Editing a minibinder against YhbY

The target was the ribosome assembly RNA-binding protein YhbY from Catenibacterium, possibly a single domain of it: MLNSKQKKFLRSEAHNLKPIFQVGKDGVGEKQINSINDALKAKELIKVKLLDTCPETVNEVALEISMGTKADVVHIIGHTIVFYKSSEKGIYKI

The starting design was a 65-residue minibinder: MSEEEIEELIEVAERVFRRRLMKYVRRLRRNGGDPDVVADILKDLVEDFRHPREQVVALLEALAD

Here is the predicted structure of the unmutated complex.
């Protein structure tokens, strides 16, 4: 679990990232959670954006994805969620 | 965090946990006659809920910031 210093560092690193996933009218499903987990293994730190058509709240999507991928929620910015999950690559030194 | 934010988060957690739990309940009902399949489903359930505390705490901290 991330401490406050680790979260501040990761939020800074995530600031200029672009969302690589969008959650739309179908909400977050199992296939998308699997794709997100693969991206976390490759990149460790990602952004997911909710489209206006998403029937789930940002908090629901955040919890659903974090449970499905075991990633930590680093930050929620409006309808964008930042996730972190460490991998063997060790991209972020926390 | 305000009382309203805490109540919203509890409702969110309830909806998400219920949805995920019902997925396993439906699988168990479909497969209840095969003990090896039932054991696999229960193993998946246990793994899915092993660390929900950490995910909930991380979400709470993200919302508090």
């Amino acid at each position: 679990m991330l401490n406050s210093k680790q979260k501040k560092f990761l939020r800074s690193e995530a600031h200029n990232l672009k969302p690589i996933f969008q959650v739309g009218k179908d909400g977050v499903g199992e296939k998308q959670i699997n794709s997100i987990n693969d991206a976390l293994k490759a990149k460790e730190l990602i952004k997911v954006k909710l489209l206006d058509t998403c029937p789930e709240t940002v908090n629901e999507v955040a919890l659903e994805i974090s449970m499905g991928t075991k990633a930590d929620v680093v930050h929620i910015i409006g309808h964008t969620i930042v996730f972190y999950k460490s991998s063997e690559k060790g991209i972020y030194k926390i | 965090m305000s009382e309203e934010e805490i109540e919203e988060l509890i409702e969110v957690a309830e909806r998400v946990f219920r949805r995920r739990l019902m997925k396993y309940v439906r699988r168990l009902r479909r497969n209840g006659g095969d003990p090896d399949v039932v054991a696999d489903i229960l193993k998946d359930l246990v793994e899915d809920f092993r660390h929900p505390r950490e995910q909930v705490v991380a979400l709470l901290e993200a919302l508090a910031d």

The site centered on a target helix carrying Asn59, Glu60, Leu63, Glu64, Ser66 and Met67, with Asp72, Val73 and Ile76 on nearby strands. Two binder helices lay against it. All structures and binding effects here were computed, not measured.

The first mutant was Arg19→Glu, in the binder's first helix, where the arginine formed salt bridges with target Glu60 and Glu64. It was predicted to be damaging, and no reliable bound arrangement emerged. An acid facing these glutamates probably turned attraction into repulsion.

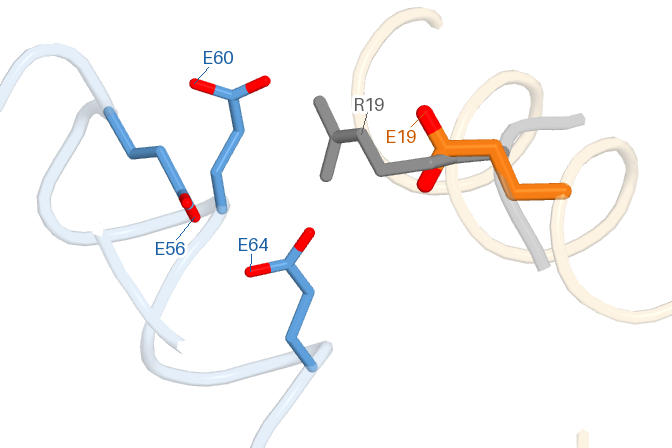
Arg19→Glu near target Glu56, Glu60 and Glu64, with the old side chain gray, the new one orange and target residues blue. In every panel, a dashed line is a polar contact in that particular model; the description keeps to bonds found in a majority of the models.

Next came Met1→Pro + Val12→Ala. The binder's Met1 had no lasting target contact, while Val12 rested against target Asn59 and Glu60. The mutant scored above the start and became the running best, carrying both edits forward. Pro1 stayed free, Ala12 kept the valine's partners, and binder Leu9 reached target Asn59. A smaller residue may have let the helix settle closer, though neither edit was tested alone.

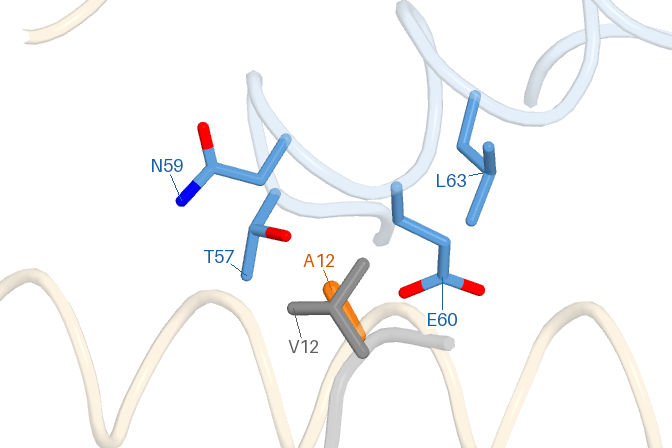
Val12→Ala near target Asn59, Glu60 and Leu63.

Glu8→Ile + Arg15→Gln changed a glutamate that grazed target Asn59 and an arginine salt-bridged to target Glu60. Predicted binding was worse, and the complex could not be modelled with confidence. Losing polar partners for this polar patch may explain it.

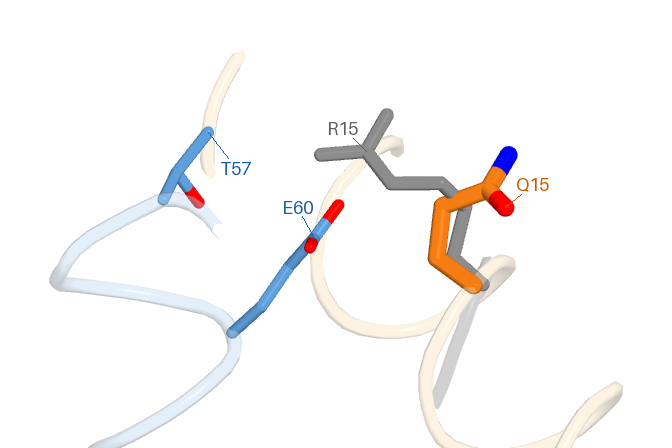
Arg15→Gln near target Thr57 and Glu60.

In the second helix, Asp48→Asn neutralized a residue that brushed target Met67 and Lys70. It scored below the running best. Asn48 brushed only Met67, and binder Gln55 lost a hydrogen bond to target Ser66. The acid may have offered a weak attraction to the lysine.

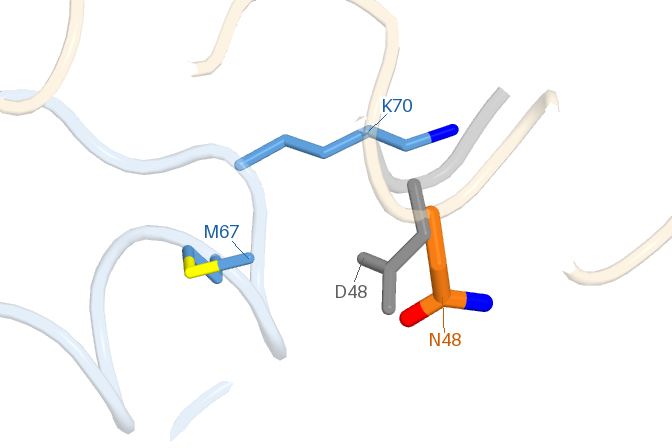
Asp48→Asn near target Met67 and Lys70.

Arg15→Gln + Leu59→Val altered the arginine paired with target Glu60 and a leucine lying against target Leu63 and Val73. The pair was predicted to be tolerated, leaving the running best in place. Gln15 touched Glu60 without a salt bridge, and Val59 met target Ala62 and Leu63. That bridge thus looked dispensable here, casting suspicion on Glu8→Ile in the earlier pair.

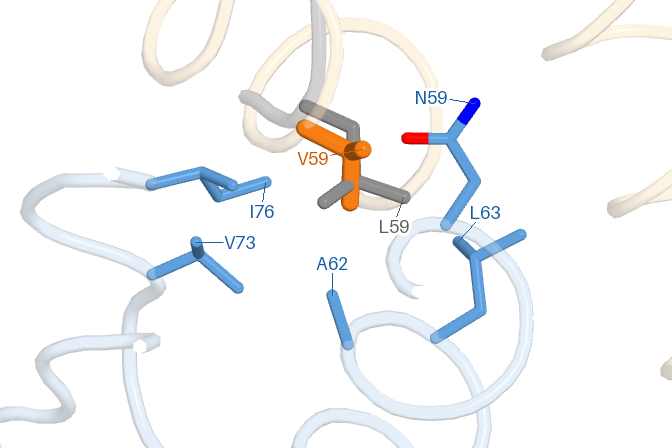
Leu59→Val near target Ala62, Leu63 and Val73.

Val16→Asn + Arg19→Lys replaced the valine nestled among target Glu60, Leu63 and Glu64, along with the arginine bridging both glutamates. This mutant was predicted to bind far worse and had no dependable placement. Asparagine may have suited the nonpolar Leu63 poorly, but the lysine could also have contributed.

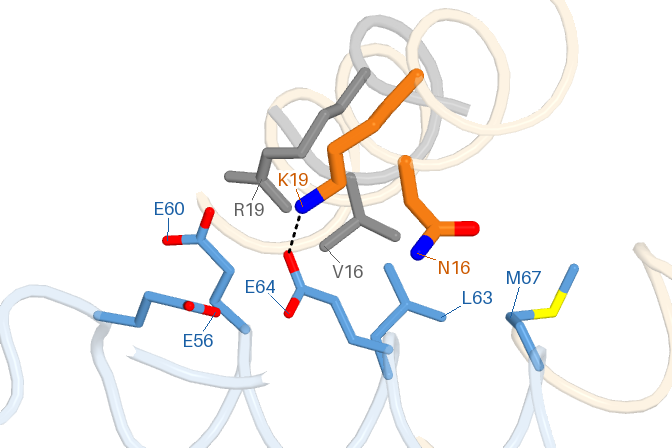
Val16→Asn + Arg19→Lys near target Glu60, Leu63 and Glu64.

Pro52→Phe changed a second-helix residue that made no consistent contact with the target. It was predicted to be strongly advantageous and became the running best. Phe52 lay against target Met67, while binder His51 gained contacts with target Met67 and Lys70 and a hydrogen bond to the backbone of Ser66. Binder Phe17 let go of the target, and Arg20 lost its bridge to target Glu64. Aromatic rings pair well with methionine, and removing proline may also have steadied the helix.

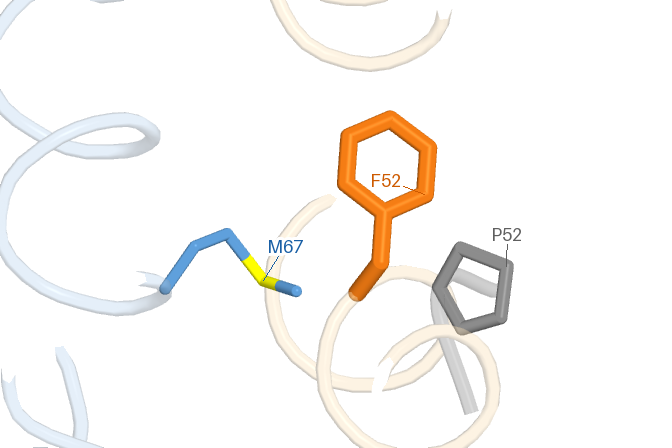
Pro52→Phe beside target Met67.

Leu9→Met + Arg20→Pro edited first-helix residues touching target Asn59 and Met67, respectively. The mutant scored far below the running best. Both contacts survived, but binder Glu8 lost hydrogen bonds to target Thr57 and Asn59. Proline, which cannot donate a backbone hydrogen bond, may have distorted the helix.

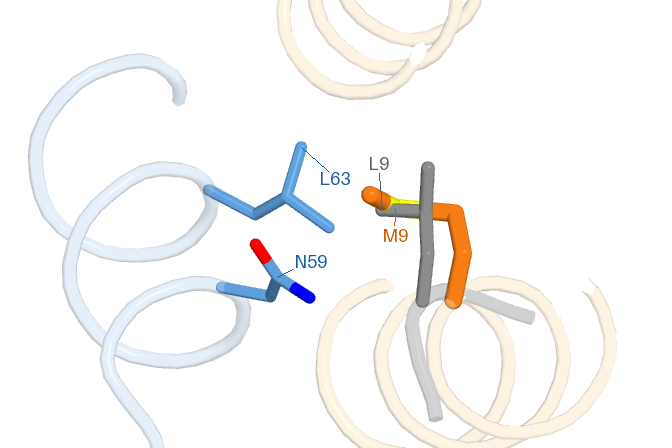
Leu9→Met near target Asn59 and Leu63.

In Asp48→Glu + Gln55→Leu, the aspartate had leaned on target Met67, and the glutamine had hydrogen-bonded to target Asp72 and the backbone of Val73. Predicted binding was much worse. Glu48 still met Met67, and Leu55 lay against target Leu63, Ser66 and Met67. Leucine's side chain cannot hydrogen-bond, a plausible cost, although the edits were not separated.

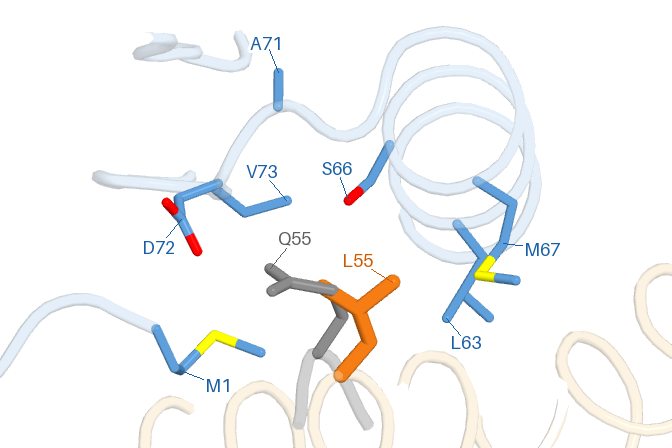
Gln55→Leu near target Leu63, Ser66, Met67, Asp72 and Val73.

Phe52→Val shrank the residue resting on target Met67. The edit was predicted to be severely damaging. Val52 still touched the methionine, but binder His51 no longer did. A small, branched side chain probably covered Met67 less well than the ring had.

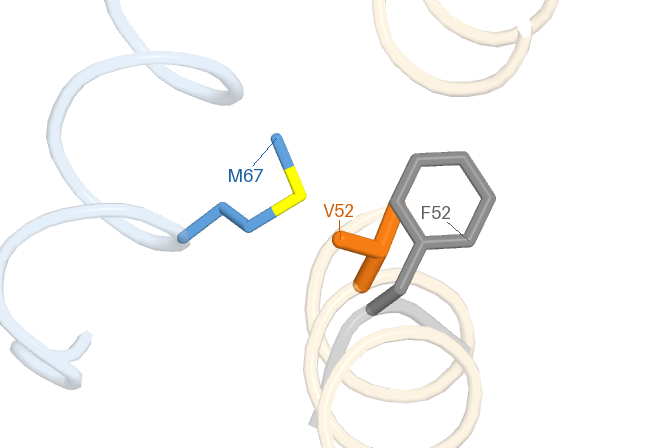
Phe52→Val beside target Met67.

Arg19→Tyr + Gln55→Met replaced the arginine bridging target Glu60 and Glu64 and the glutamine bonded to target Asp72 and Val73. It scored far below the running best. Tyr19 found no stable partner, and Met55 touched target Ser66, Asp72 and Val73 without hydrogen bonds. Either loss of polar pairing could have been responsible.

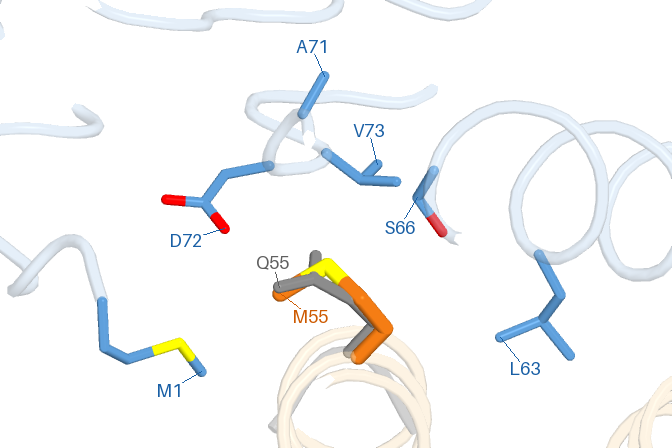
Gln55→Met near target Ser66, Asp72 and Val73.

Arg15→Asn + Ala58→Pro changed the arginine paired with target Glu60 and an alanine skimming target Lys7. The mutant was predicted to bind worse. Asn15 hardly reached Glu60, and Pro58 remained at the fringe of Lys7. Since glutamine had been tolerated at 15, asparagine's shorter reach or proline's strain on the helix seemed likelier causes than lost charge.

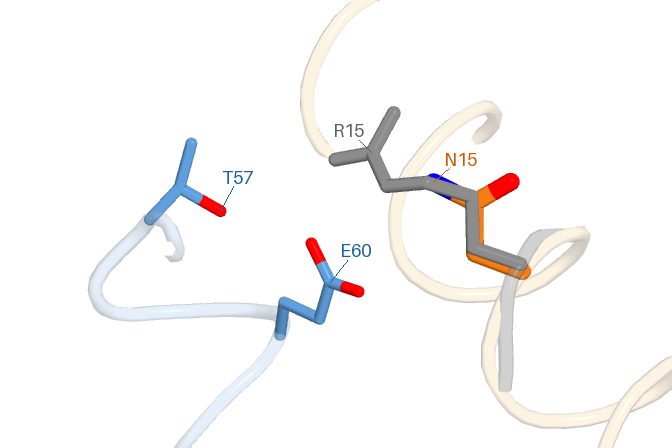
Arg15→Asn near target Thr57 and Glu60.

Leu9→Met + Ala58→Gly revisited the leucine against target Asn59 and the alanine near target Lys7. It scored about level with the running best and was not kept. Met9 touched target Asn59 and Leu63, while Gly58 stayed marginal. This pointed toward Pro20 as the problem in the earlier Met9 mutant.

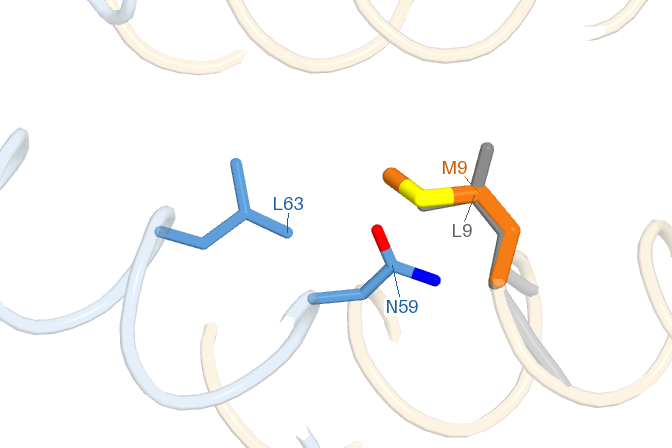
Leu9→Met near target Asn59 and Leu63.

Val16→Lys + Phe52→Tyr altered the valine among target Glu60, Leu63 and Glu64 and the ring on target Met67. The pair was predicted to be very damaging. Lys16 gained a salt bridge to Glu64 and Tyr52 stayed on Met67, but binder Arg19 lost its bridge to Glu60 and binder His51 left Met67. Extra polarity may have been unwelcome at either position.

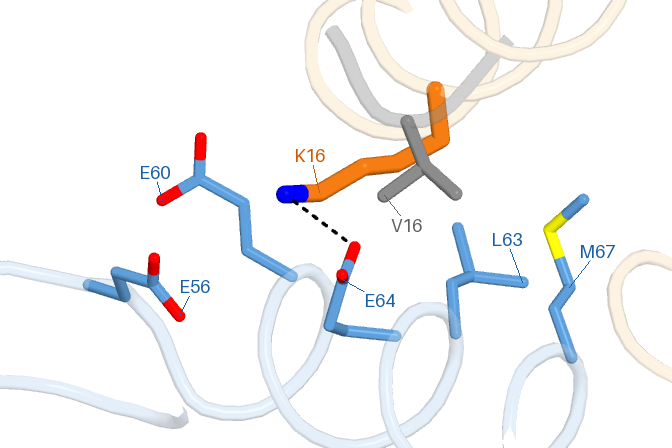
Val16→Lys near target Glu60, Leu63 and Glu64.

Val16→Ile enlarged that same valine, next to target Glu60, Leu63 and Glu64. Predicted binding hardly changed, and the running best stood. Ile16 kept those partners, probably because it preserved a branched, nonpolar shape. Arg19 again lost its bridge to target Glu60, so that loss alone need not be costly.

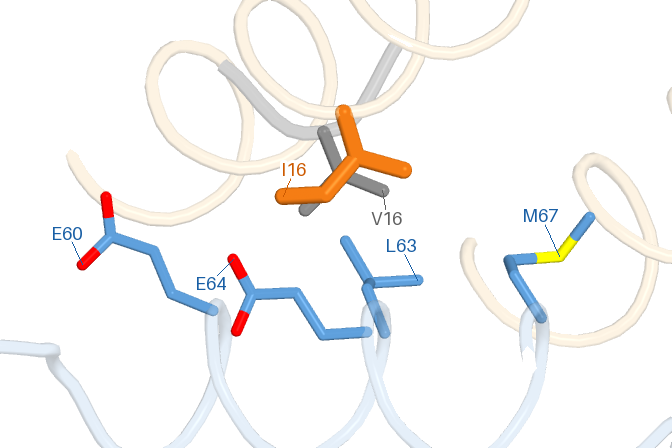
Val16→Ile near target Glu60, Leu63 and Glu64.

Ala12→Ile + Arg15→Lys changed the alanine against target Asn59 and Glu60 and the arginine paired with Glu60. It scored below the running best. Ile12 kept its neighbors and Lys15 kept the bridge, but binder Glu8 lost its hydrogen bonds to target Thr57 and Asn59. Bulk at 12 may have pushed the helix outward, consistent with the earlier gain that accompanied alanine.

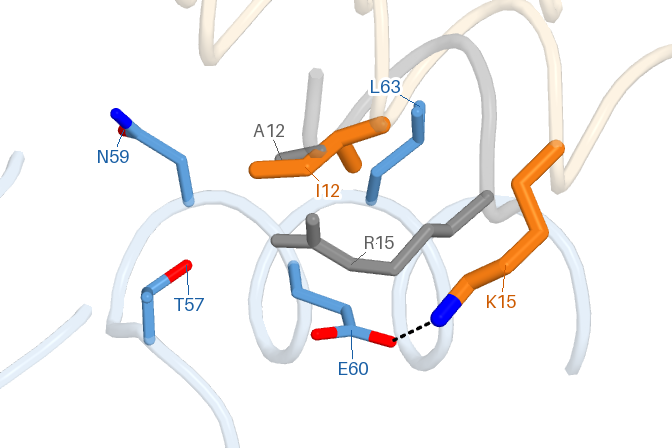
Ala12→Ile + Arg15→Lys near target Thr57, Asn59 and Glu60.

Arg20→Val replaced an arginine lying along target Met67. The edit was predicted to be tolerated but was not carried forward. Val20 maintained the contact, suggesting that this position needed no charge.

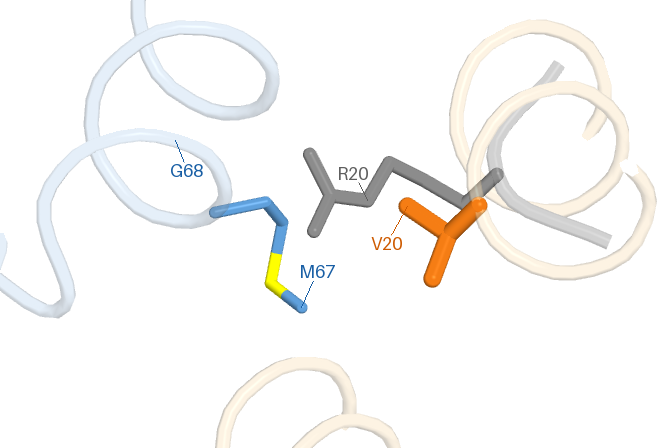
Arg20→Val near target Met67 and Gly68.

Arg19→Lys + Asp48→Pro edited the arginine bridging target Glu60 and Glu64 and the aspartate on target Met67. The mutant was predicted to bind far worse. Lys19 kept those bridges and added one to target Glu56, whereas Pro48 lost contact and binder His51 left Met67. Proline may have disturbed the second helix, though lysine was never tested alone.

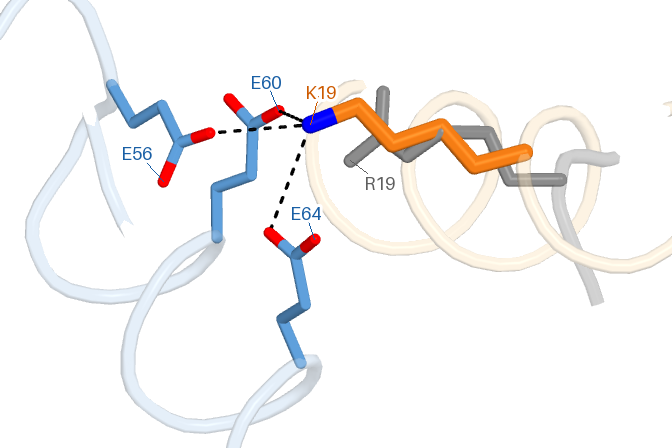
Arg19→Lys near target Glu56, Glu60 and Glu64.

Asp36→Gly changed a second-helix residue with no sustained target contact. It scored about the same as the running best and was not kept. Gly36 also stayed clear of the target, which probably explains the lack of effect.

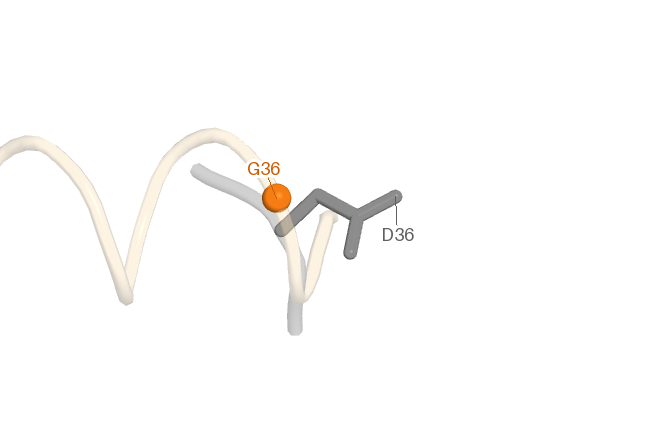
Asp36→Gly, with no target residue close enough to be drawn.

The overall best carried Met1→Pro + Val12→Ala + Pro52→Phe and was predicted to bind far better than the start, with a confidently modelled interface: PSEEEIEELIEAAERVFRRRLMKYVRRLRRNGGDPDVVADILKDLVEDFRHFREQVVALLEALAD

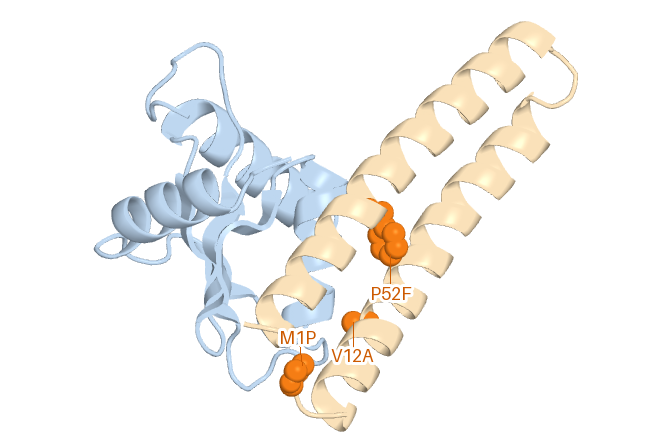
The final complex, with the target pale blue, the binder pale orange and the side chains that differ from the start as orange spheres.

Most clearly, the predictions favor phenylalanine at binder position 52 against target Met67, with His51 beside it bonding to the target backbone, and arginine at 19 facing target Glu60 and Glu64. They also favor valine or isoleucine at 16 against target Leu63, and aspartate over asparagine at 48. On the weaker evidence of paired edits, they favor a small residue at 12, Glu8 bonding to target Thr57 and Asn59, and Gln55 bonding to target Asp72 and the Val73 backbone. Binder positions 9, 15, 20 and 59 accepted some substitutions.

The changes to avoid, according to the predictions, are an acid at 19, valine at 52 and, less certainly, polar residues at 16, nonpolar ones at 55 and prolines at 20, 48 or 58 within the helices.